# Fitting a minibinder to a helical site on a Schistosoma LRP2-binding protein

The site on this target, an LRP2-binding protein from Schistosoma, posed a problem of mixed chemistry. Its helices presented nonpolar side chains, which favor burial, interspersed with polar and charged groups, which are costly to strip of water. A 64-residue minibinder had to accommodate both. Every structure and binding effect described here came from computation, not experiment.

Target sequence: MYLYGIGVKENCDNALFCLSEASARGSLYAKANLIYFYYRRKMFTNVCYLASRMVTCDNFVTTSECIQTFQYRAMSMACFLYALCLKSGKGVQKNELLADQLFSKSVEWDPSLAARYVNLVIAGEL

Starting binder sequence: LAELAKSEIKEYAEEEGIEIESEEEIEEILERVMIYLRLASGSKSMSEERAKRIIRAFLRSYFQ

The two are predicted to dock like this:
């Protein structure tokens, strides 16, 4: 009965939920690519600002496997890039414990993406 | 854990028909696998079964 207590908000929440789901596919992936862009431009404060907000969001509704795949990849990218900043202390206070946790989450979200990013780090491109 | 990873590299290569010409090439792949395993585990120990799954996922990505 959680819907009863927020009548107008329930209708807004339902519409917002639908808009959030449709935007989440594009919004999460666009945010992940923006984070990557900022990282490559060495704008680490922007990376950490966007990524820290993104990595705390782990509940979202998916309507298809394709949307879920993009969301998982986006989360993996954000976790990995934020972890790189935390490990080096770039754009944020150094925190190796949190960095290690985020690296592990990046692998859990998208193992293939995280593996590719490891190779990019080794190659000096990240 | 390194011996497990080395065994999995050789098994994966054999199963997929991938030619690995030298022990030096295996050691290069092993270095990347070990980095990935450390990232995947974070600060916690990892079961042998989970480690095998993670190694296989890495190799699938690395060779594709």
């Amino acid at each position: 009965m959680y819907l009863y207590g927020i009548g107008v908000k329930e209708n807004c929440d339902n519409a917002l939920f639908c808009l959030s789901e449709a935007s989440a596919r594009g919004s999460l992936y666009a945010k992940a690519n923006l984070i990557y862009f900022y990282y490559r431009r060495k704008m680490f404060t922007n990376v950490c600002y966007l990524a820290s907000r993104m990595v705390t969001c782990d509940n979202f509704v998916t309507t298809s496997e394709c949307i879920q795949t993009f969301q998982y990849r986006a989360m993996s990218m954000a976790c990995f890039l934020y972890a790189l900043c935390l490990k080096s202390g770039k754009g944020v206070q150094k925190n190796e414990l949190l960095a290690d946790q985020l690296f592990s989450k990046s692998v859990e979200w998208d193992p293939s993406l995280a593996a590719r990013y490891v190779n990019l780090v080794i190659a000096g491109e990240l | 854990l390194a011996e497990l990873a080395k065994s999995e590299i050789k098994e994966y290569a054999e199963e997929e028909g991938i030619e690995i010409e030298s022990e030096e090439e295996i050691e290069e792949i092993l270095e990347r696998v070990m980095i990935y395993l450390r990232l995947a585990s974070g600060s916690k120990s990892m079961s042998e079964e989970r480690a095998k799954r993670i190694i296989r996922a890495f190799l699938r990505s690395y060779f594709q």

In the starting model, the binder's second helix supplied most of the interface. R32 hydrogen-bonded to target N119 and, with I35, lay against target I122. Y36 covered target V107, A114 and A115, and L39 met target F80 and F103. A40 touched target V107 and hydrogen-bonded through its backbone to target S104. From the third helix, R50 formed a salt bridge with target E108, and F58 rested on target A115. All mutations below were in the binder, and each trial was built on and compared with the working design, the best one up to that point.

## Trial 1: L30→E

All told, the L30→E variant was predicted to bind the target about as well as the starting design. Neither leucine nor glutamate at this second-helix position kept contact with the target. The mutation was not retained.

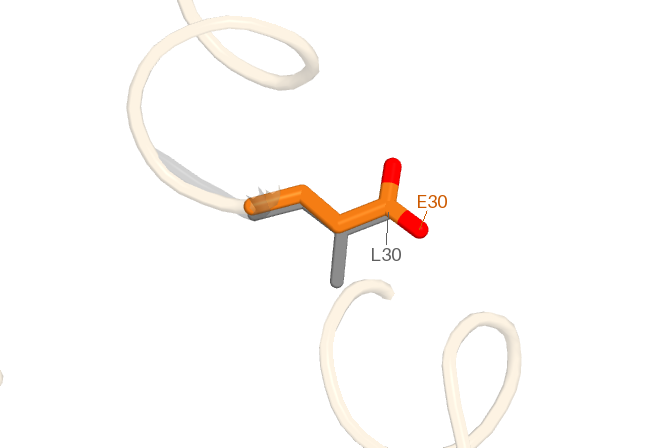
Binder L30→E, with no target residue near enough to draw; in the close-ups, the old side chain is gray, the new one orange and target residues blue. Dashes in these pictures mark polar contacts in a single prediction; the text counts only contacts that most of the models share.

## Trial 2: L39→E

Incorporating L39→E reduced the predicted affinity. Leucine had lain against the rings of target F80 and F103, whereas the glutamate variant could not be placed reliably on the target, leaving its contacts unknown. A carboxylate would plausibly lose hydration beside those rings and gain little in return. L39 stayed.

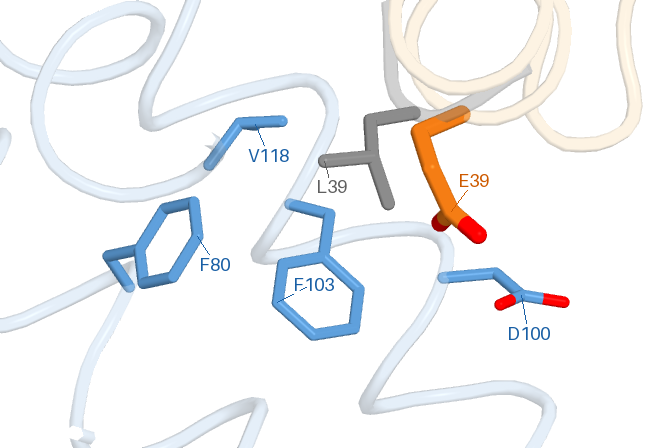
Binder L39→E, overlaid on the earlier design's pose, with target F80, D100, F103 and V118.

## Trial 3: Y36→F

Introducing Y36→F into the binder raised its predicted affinity. Phenylalanine kept the contacts with target V107, A114 and A115 and added V118, while giving up tyrosine's hydrogen bond to the target P111 backbone. Binder A57 now met target P111, and binder S61 touched target A115 and hydrogen-bonded to the backbone of R116. The bond from binder R32 to target N119 disappeared.

Removing the hydroxyl may have suited this nonpolar patch and let the third helix settle closer. The variant became the working design.

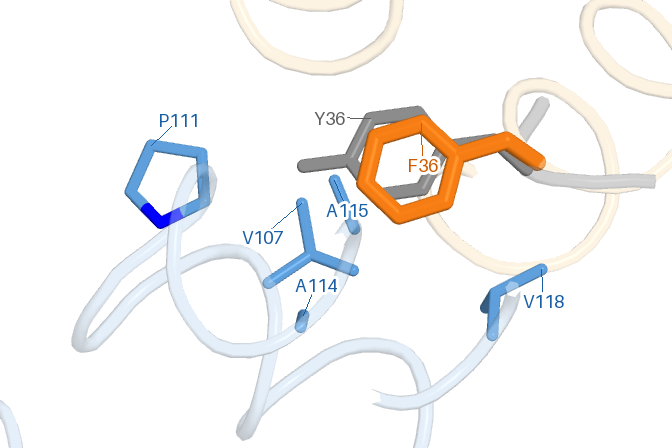
Binder Y36→F with target V107, P111, A114, A115 and V118.

## Trial 4: E14→R

When E14→R was made, computed binding stayed put. The charge reversal lay in the first helix, where neither side chain engaged the target. E14 was kept.

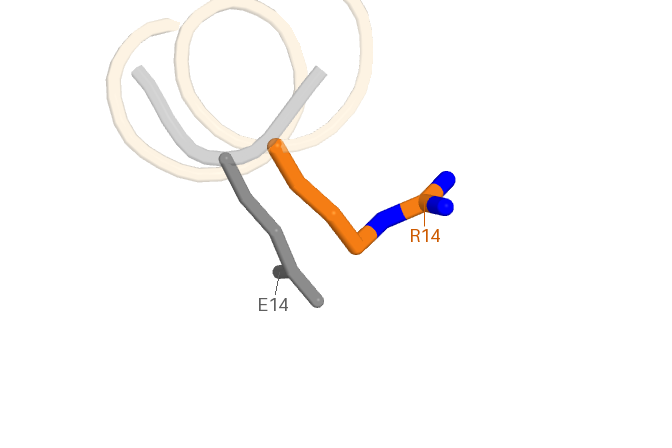
Binder E14→R, with no target residue close enough to show.

## Trial 5: G42→N/A57→T

After G42→N/A57→T, the binder showed a large gain in predicted affinity over the working design. In the loop after the second helix, G42 had only grazed target S104, while N42 lay against target D100. In the third helix, T57 kept alanine's contact with target P111 and extended to S112. Binder S61 lost its hydrogen bond to the target R116 backbone.

Both mutations put larger, neutral polar side chains beside polar target groups, which may have usefully widened the interface. Neither was tested alone, so the credit could not be divided. Both were carried forward.

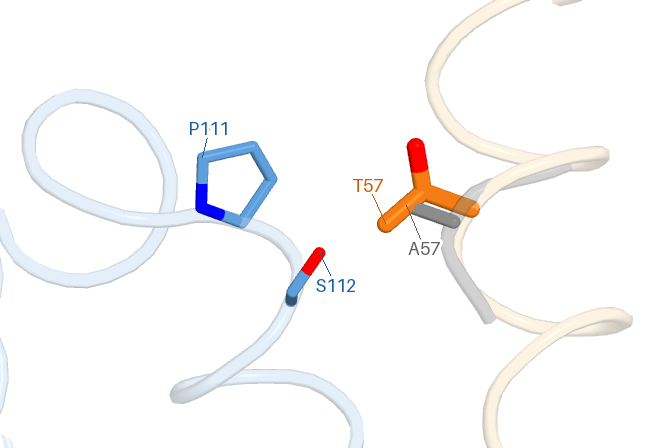
Binder A57→T with target P111 and S112.

## Trial 6: F36→L/I54→L

Overall, the F36→L/I54→L variant was predicted to bind far more weakly. L36 still met target A114 and A115 but lost V107 and V118, and new contacts from binder I35 to target V118 and I122 evidently did not compensate. Position 54, in the third helix, only brushed target V107 and P111 with either side chain. The contacts cast suspicion on the loss of the ring, although this pair alone could not establish that. Neither mutation was adopted.

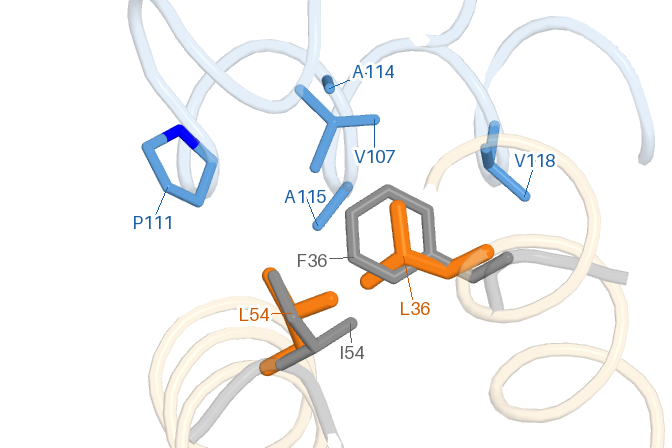
Binder F36→L/I54→L with target V107, P111, A114, A115 and V118.

## Trial 7: I54→L

Incorporating I54→L alone boosted the predicted affinity. The contacts did not explain why: leucine skimmed target V107 and P111 just as isoleucine had, and binder F36 lost touch with target V118. Leucine's greater helix propensity, or a better fit within the binder, may have helped. L54 joined the working design, and the result pointed to F36→L as the cause of the loss in trial 6.

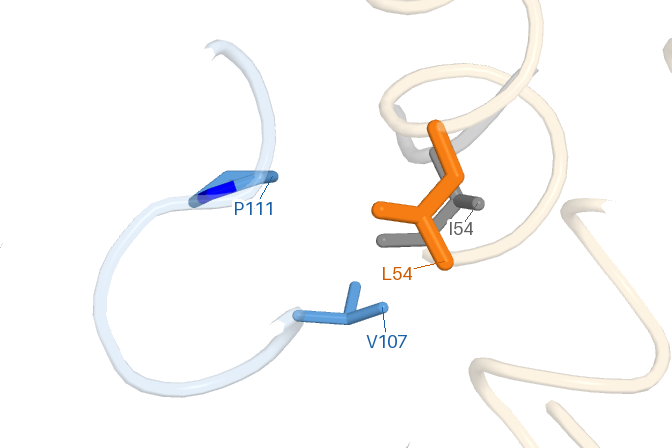
Binder I54→L with target V107 and P111.

## Trial 8: E25→Q

Introducing E25→Q left the modelled affinity essentially unchanged. It removed a charge from a second-helix position that had no lasting contact with the target before or after. E25 remained.

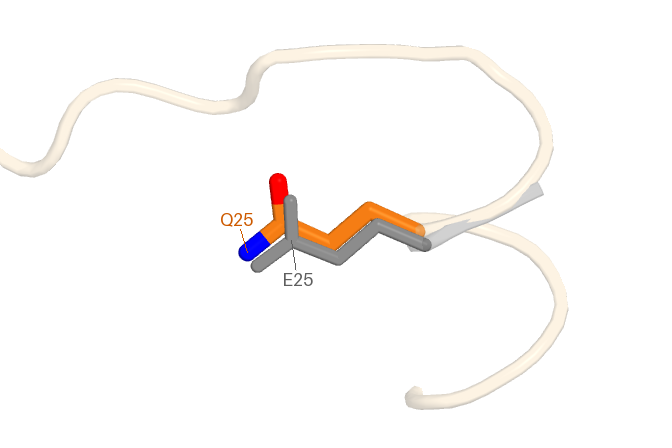
Binder E25→Q, with no target residue within drawing range.

## Trial 9: L30→E/F36→L

With L30→E/F36→L, predicted binding went down sharply. Position 30 again stayed clear of the target, while L36 again held target A114 and A115 but lost V107. Binder I35 picked up target V118, but binder F58 lost it, and binder S61 lost target A115.

Since L30→E had been neutral earlier, F36→L was the likely cause. Leucine is nonpolar too, but apparently lacked the reach and broad face of a ring. The pair was discarded.

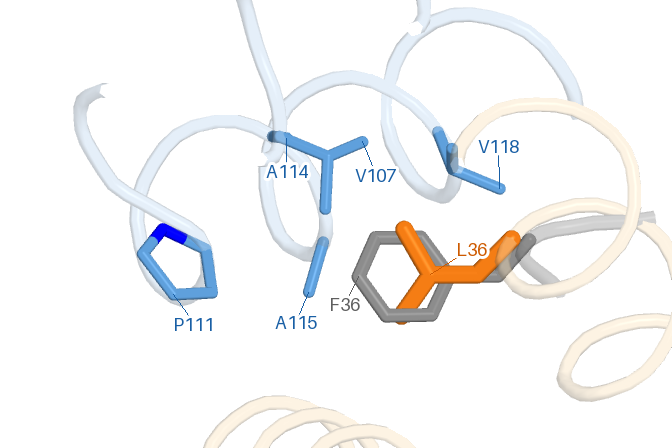
Binder F36→L with target V107, P111, A114, A115 and V118.

## Trial 10: E49→R

After E49→R, the binder's computed affinity was on a par with that of the working design. Neither charge at this third-helix position found a steady partner on the target. E49 stayed.

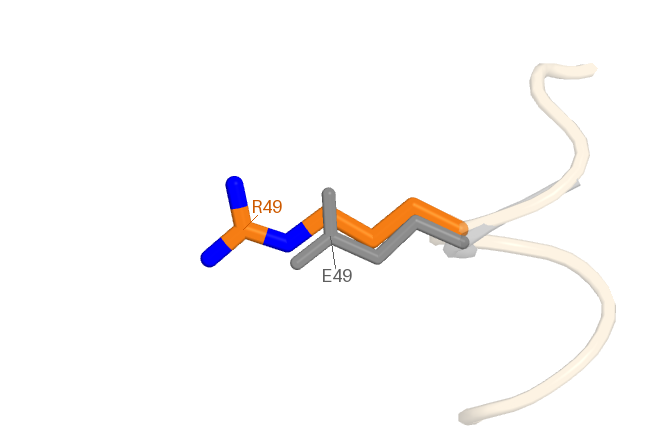
Binder E49→R, with no target residue near enough to appear.

## Trial 11: E3→R

On balance, the E3→R variant was predicted to bind no differently. Both side chains sat near the beginning of the first helix, off the interface. The mutation was dropped.

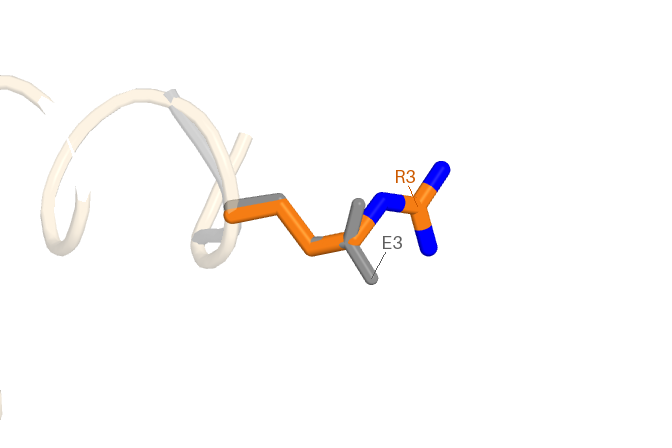
Binder E3→R, with no target residue close enough to draw.

## Trial 12: E14→R

Incorporating E14→R, now in the updated working design, did not appreciably alter the predicted affinity. As in trial 4, the position stayed out of contact with the target, and E14 was kept.

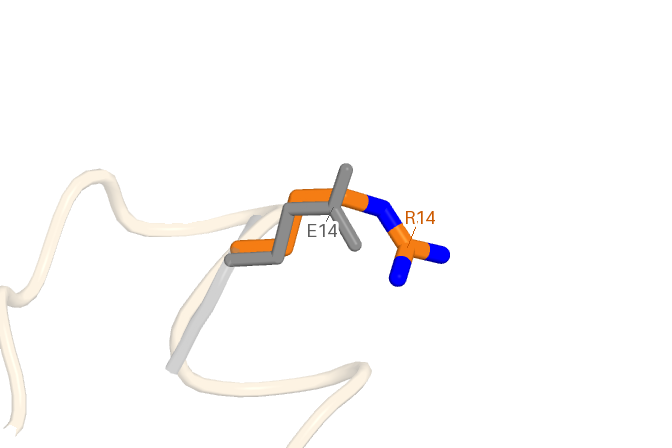
Binder E14→R, again with no target residue in drawing range.

## Trial 13: E28→D

Introducing E28→D kept the modelled affinity about level. The mutation shortened an acidic side chain in the second helix, and neither length engaged the target. It was not carried forward.

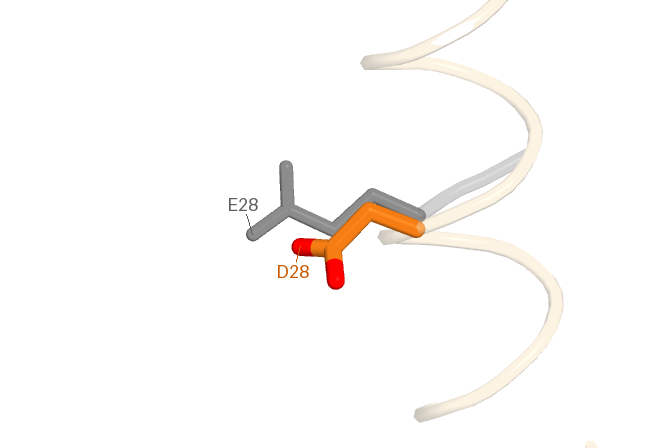
Binder E28→D, with no target residue near enough to show.

## Trial 14: S61→Q

When S61→Q was made, predicted binding held steady. Near the end of the third helix, serine had touched target A115, and the longer glutamine reached S112 as well. The added contact may have been too peripheral to matter. S61 remained.

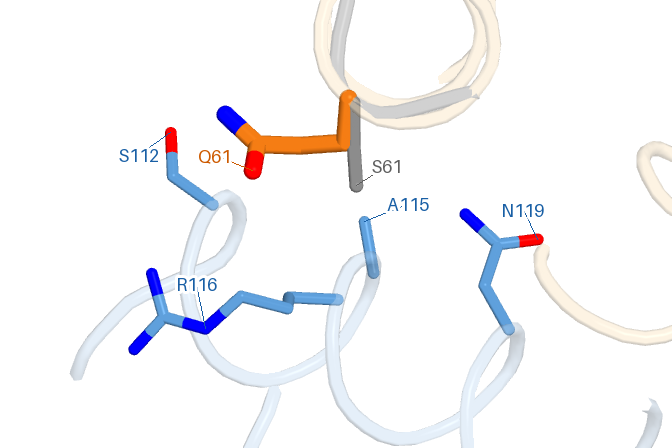
Binder S61→Q with target S112, A115, R116 and N119.

## Trial 15: L39→F

After L39→F, the binder showed a loss in predicted affinity relative to the working design. Leucine had been touching target F103, with a hydrogen bond between its backbone and that of target S104. Phenylalanine preserved both and added target F80 and V118, so the contacts alone did not account for the loss. The rigid ring may have fitted awkwardly. Together with trial 2, this suggested that both polarity and shape mattered here, and L39 was retained.

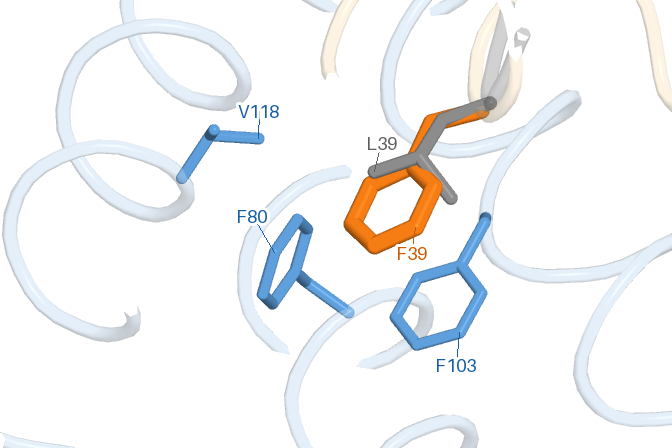
Binder L39→F with target F80, F103 and V118.

## Trial 16: E23→D/S61→V

All told, the E23→D/S61→V variant was predicted to bind about as strongly as the working design. Position 23, in the second helix, stayed off the interface. V61 added target S112 and R116 to serine's contact with A115, and binder L39 regained target F80. The wider contact brought no evident benefit, and neither mutation was kept.

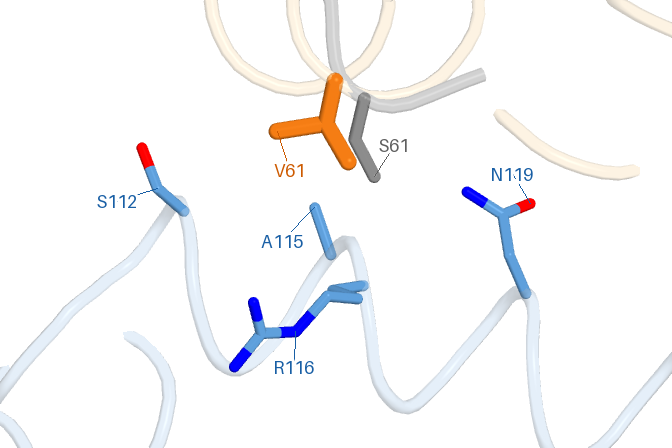
Binder S61→V with target S112, A115, R116 and N119.

## Trial 17: K6→R/S61→V

Incorporating K6→R/S61→V made no real difference to the computed affinity. Neither basic residue at position 6, in the first helix, engaged the target. V61 again met target S112, A115 and R116, while binder F36 gained target P111 and binder L39 gained target F80. Valine thus appeared to be tolerated without helping, and the pair was set aside.

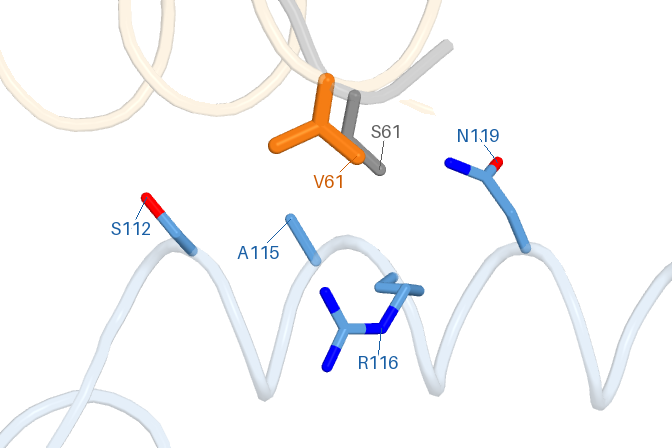
Binder S61→V beside target S112, A115, R116 and N119.

## Trial 18: R50→Q/S61→E

Introducing R50→Q/S61→E preserved roughly the same predicted affinity. Binder R50, originally salt-bridged to target E108, had only a glancing contact with it by this stage, and glutamine lost that. E61 touched target S112 as well as A115. Unless the two effects cancelled, neither charge mattered much. The working design was unchanged.

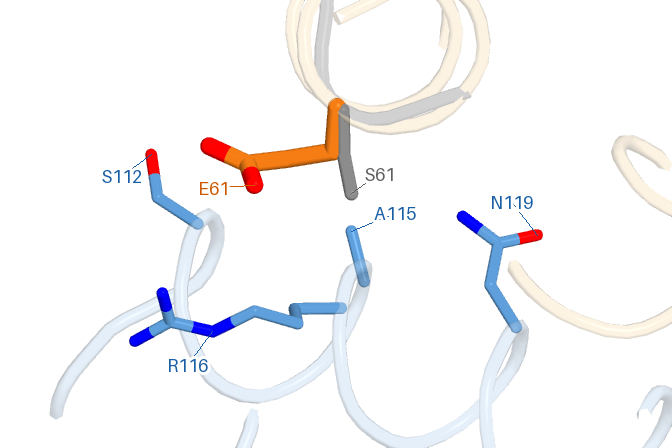
Binder S61→E with target S112, A115, R116 and N119.

## The resulting design

The best design overall came from trial 7 and carried Y36→F/G42→N/I54→L/A57→T. It was predicted to bind far better than the starting design, with a confidently modelled interface.

Final binder sequence: LAELAKSEIKEYAEEEGIEIESEEEIEEILERVMIFLRLASNSKSMSEERAKRLIRTFLRSYFQ

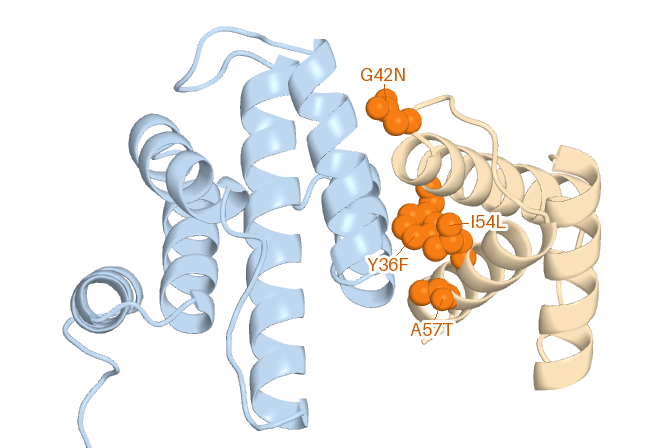
The final complex, with the target pale blue, the binder pale orange and the side chains that differ from the start as orange spheres.

## What this target wants from a binder

The predictions favored nonpolar side chains of the right shape on the binder's second helix. Position 36 did best as phenylalanine, spanning target V107, A114 and A115. Position 39 did best as leucine, against target F103. Backbone hydrogen bonds from binder L39 and A40 to target S104 accompanied this packing. Binder R32 lay against target I122, and binder F58 against target A115, V118 and N119, though A40, R32 and F58 were never varied.

Around that center, the predictions favored neutral polar N42 and T57 as a pair, meeting target D100 and target P111 and S112, respectively. They also preferred leucine to isoleucine at binder position 54, for reasons the contacts left unclear.

The substitutions to avoid were leucine or a return to tyrosine at binder position 36, and glutamate or phenylalanine at 39. Position 61 tolerated polar, nonpolar and acidic side chains, and charge changes away from the interface offered no predicted gain. Additional contacts did not reliably improve a design, so the predictions favored a good fit over a larger footprint alone.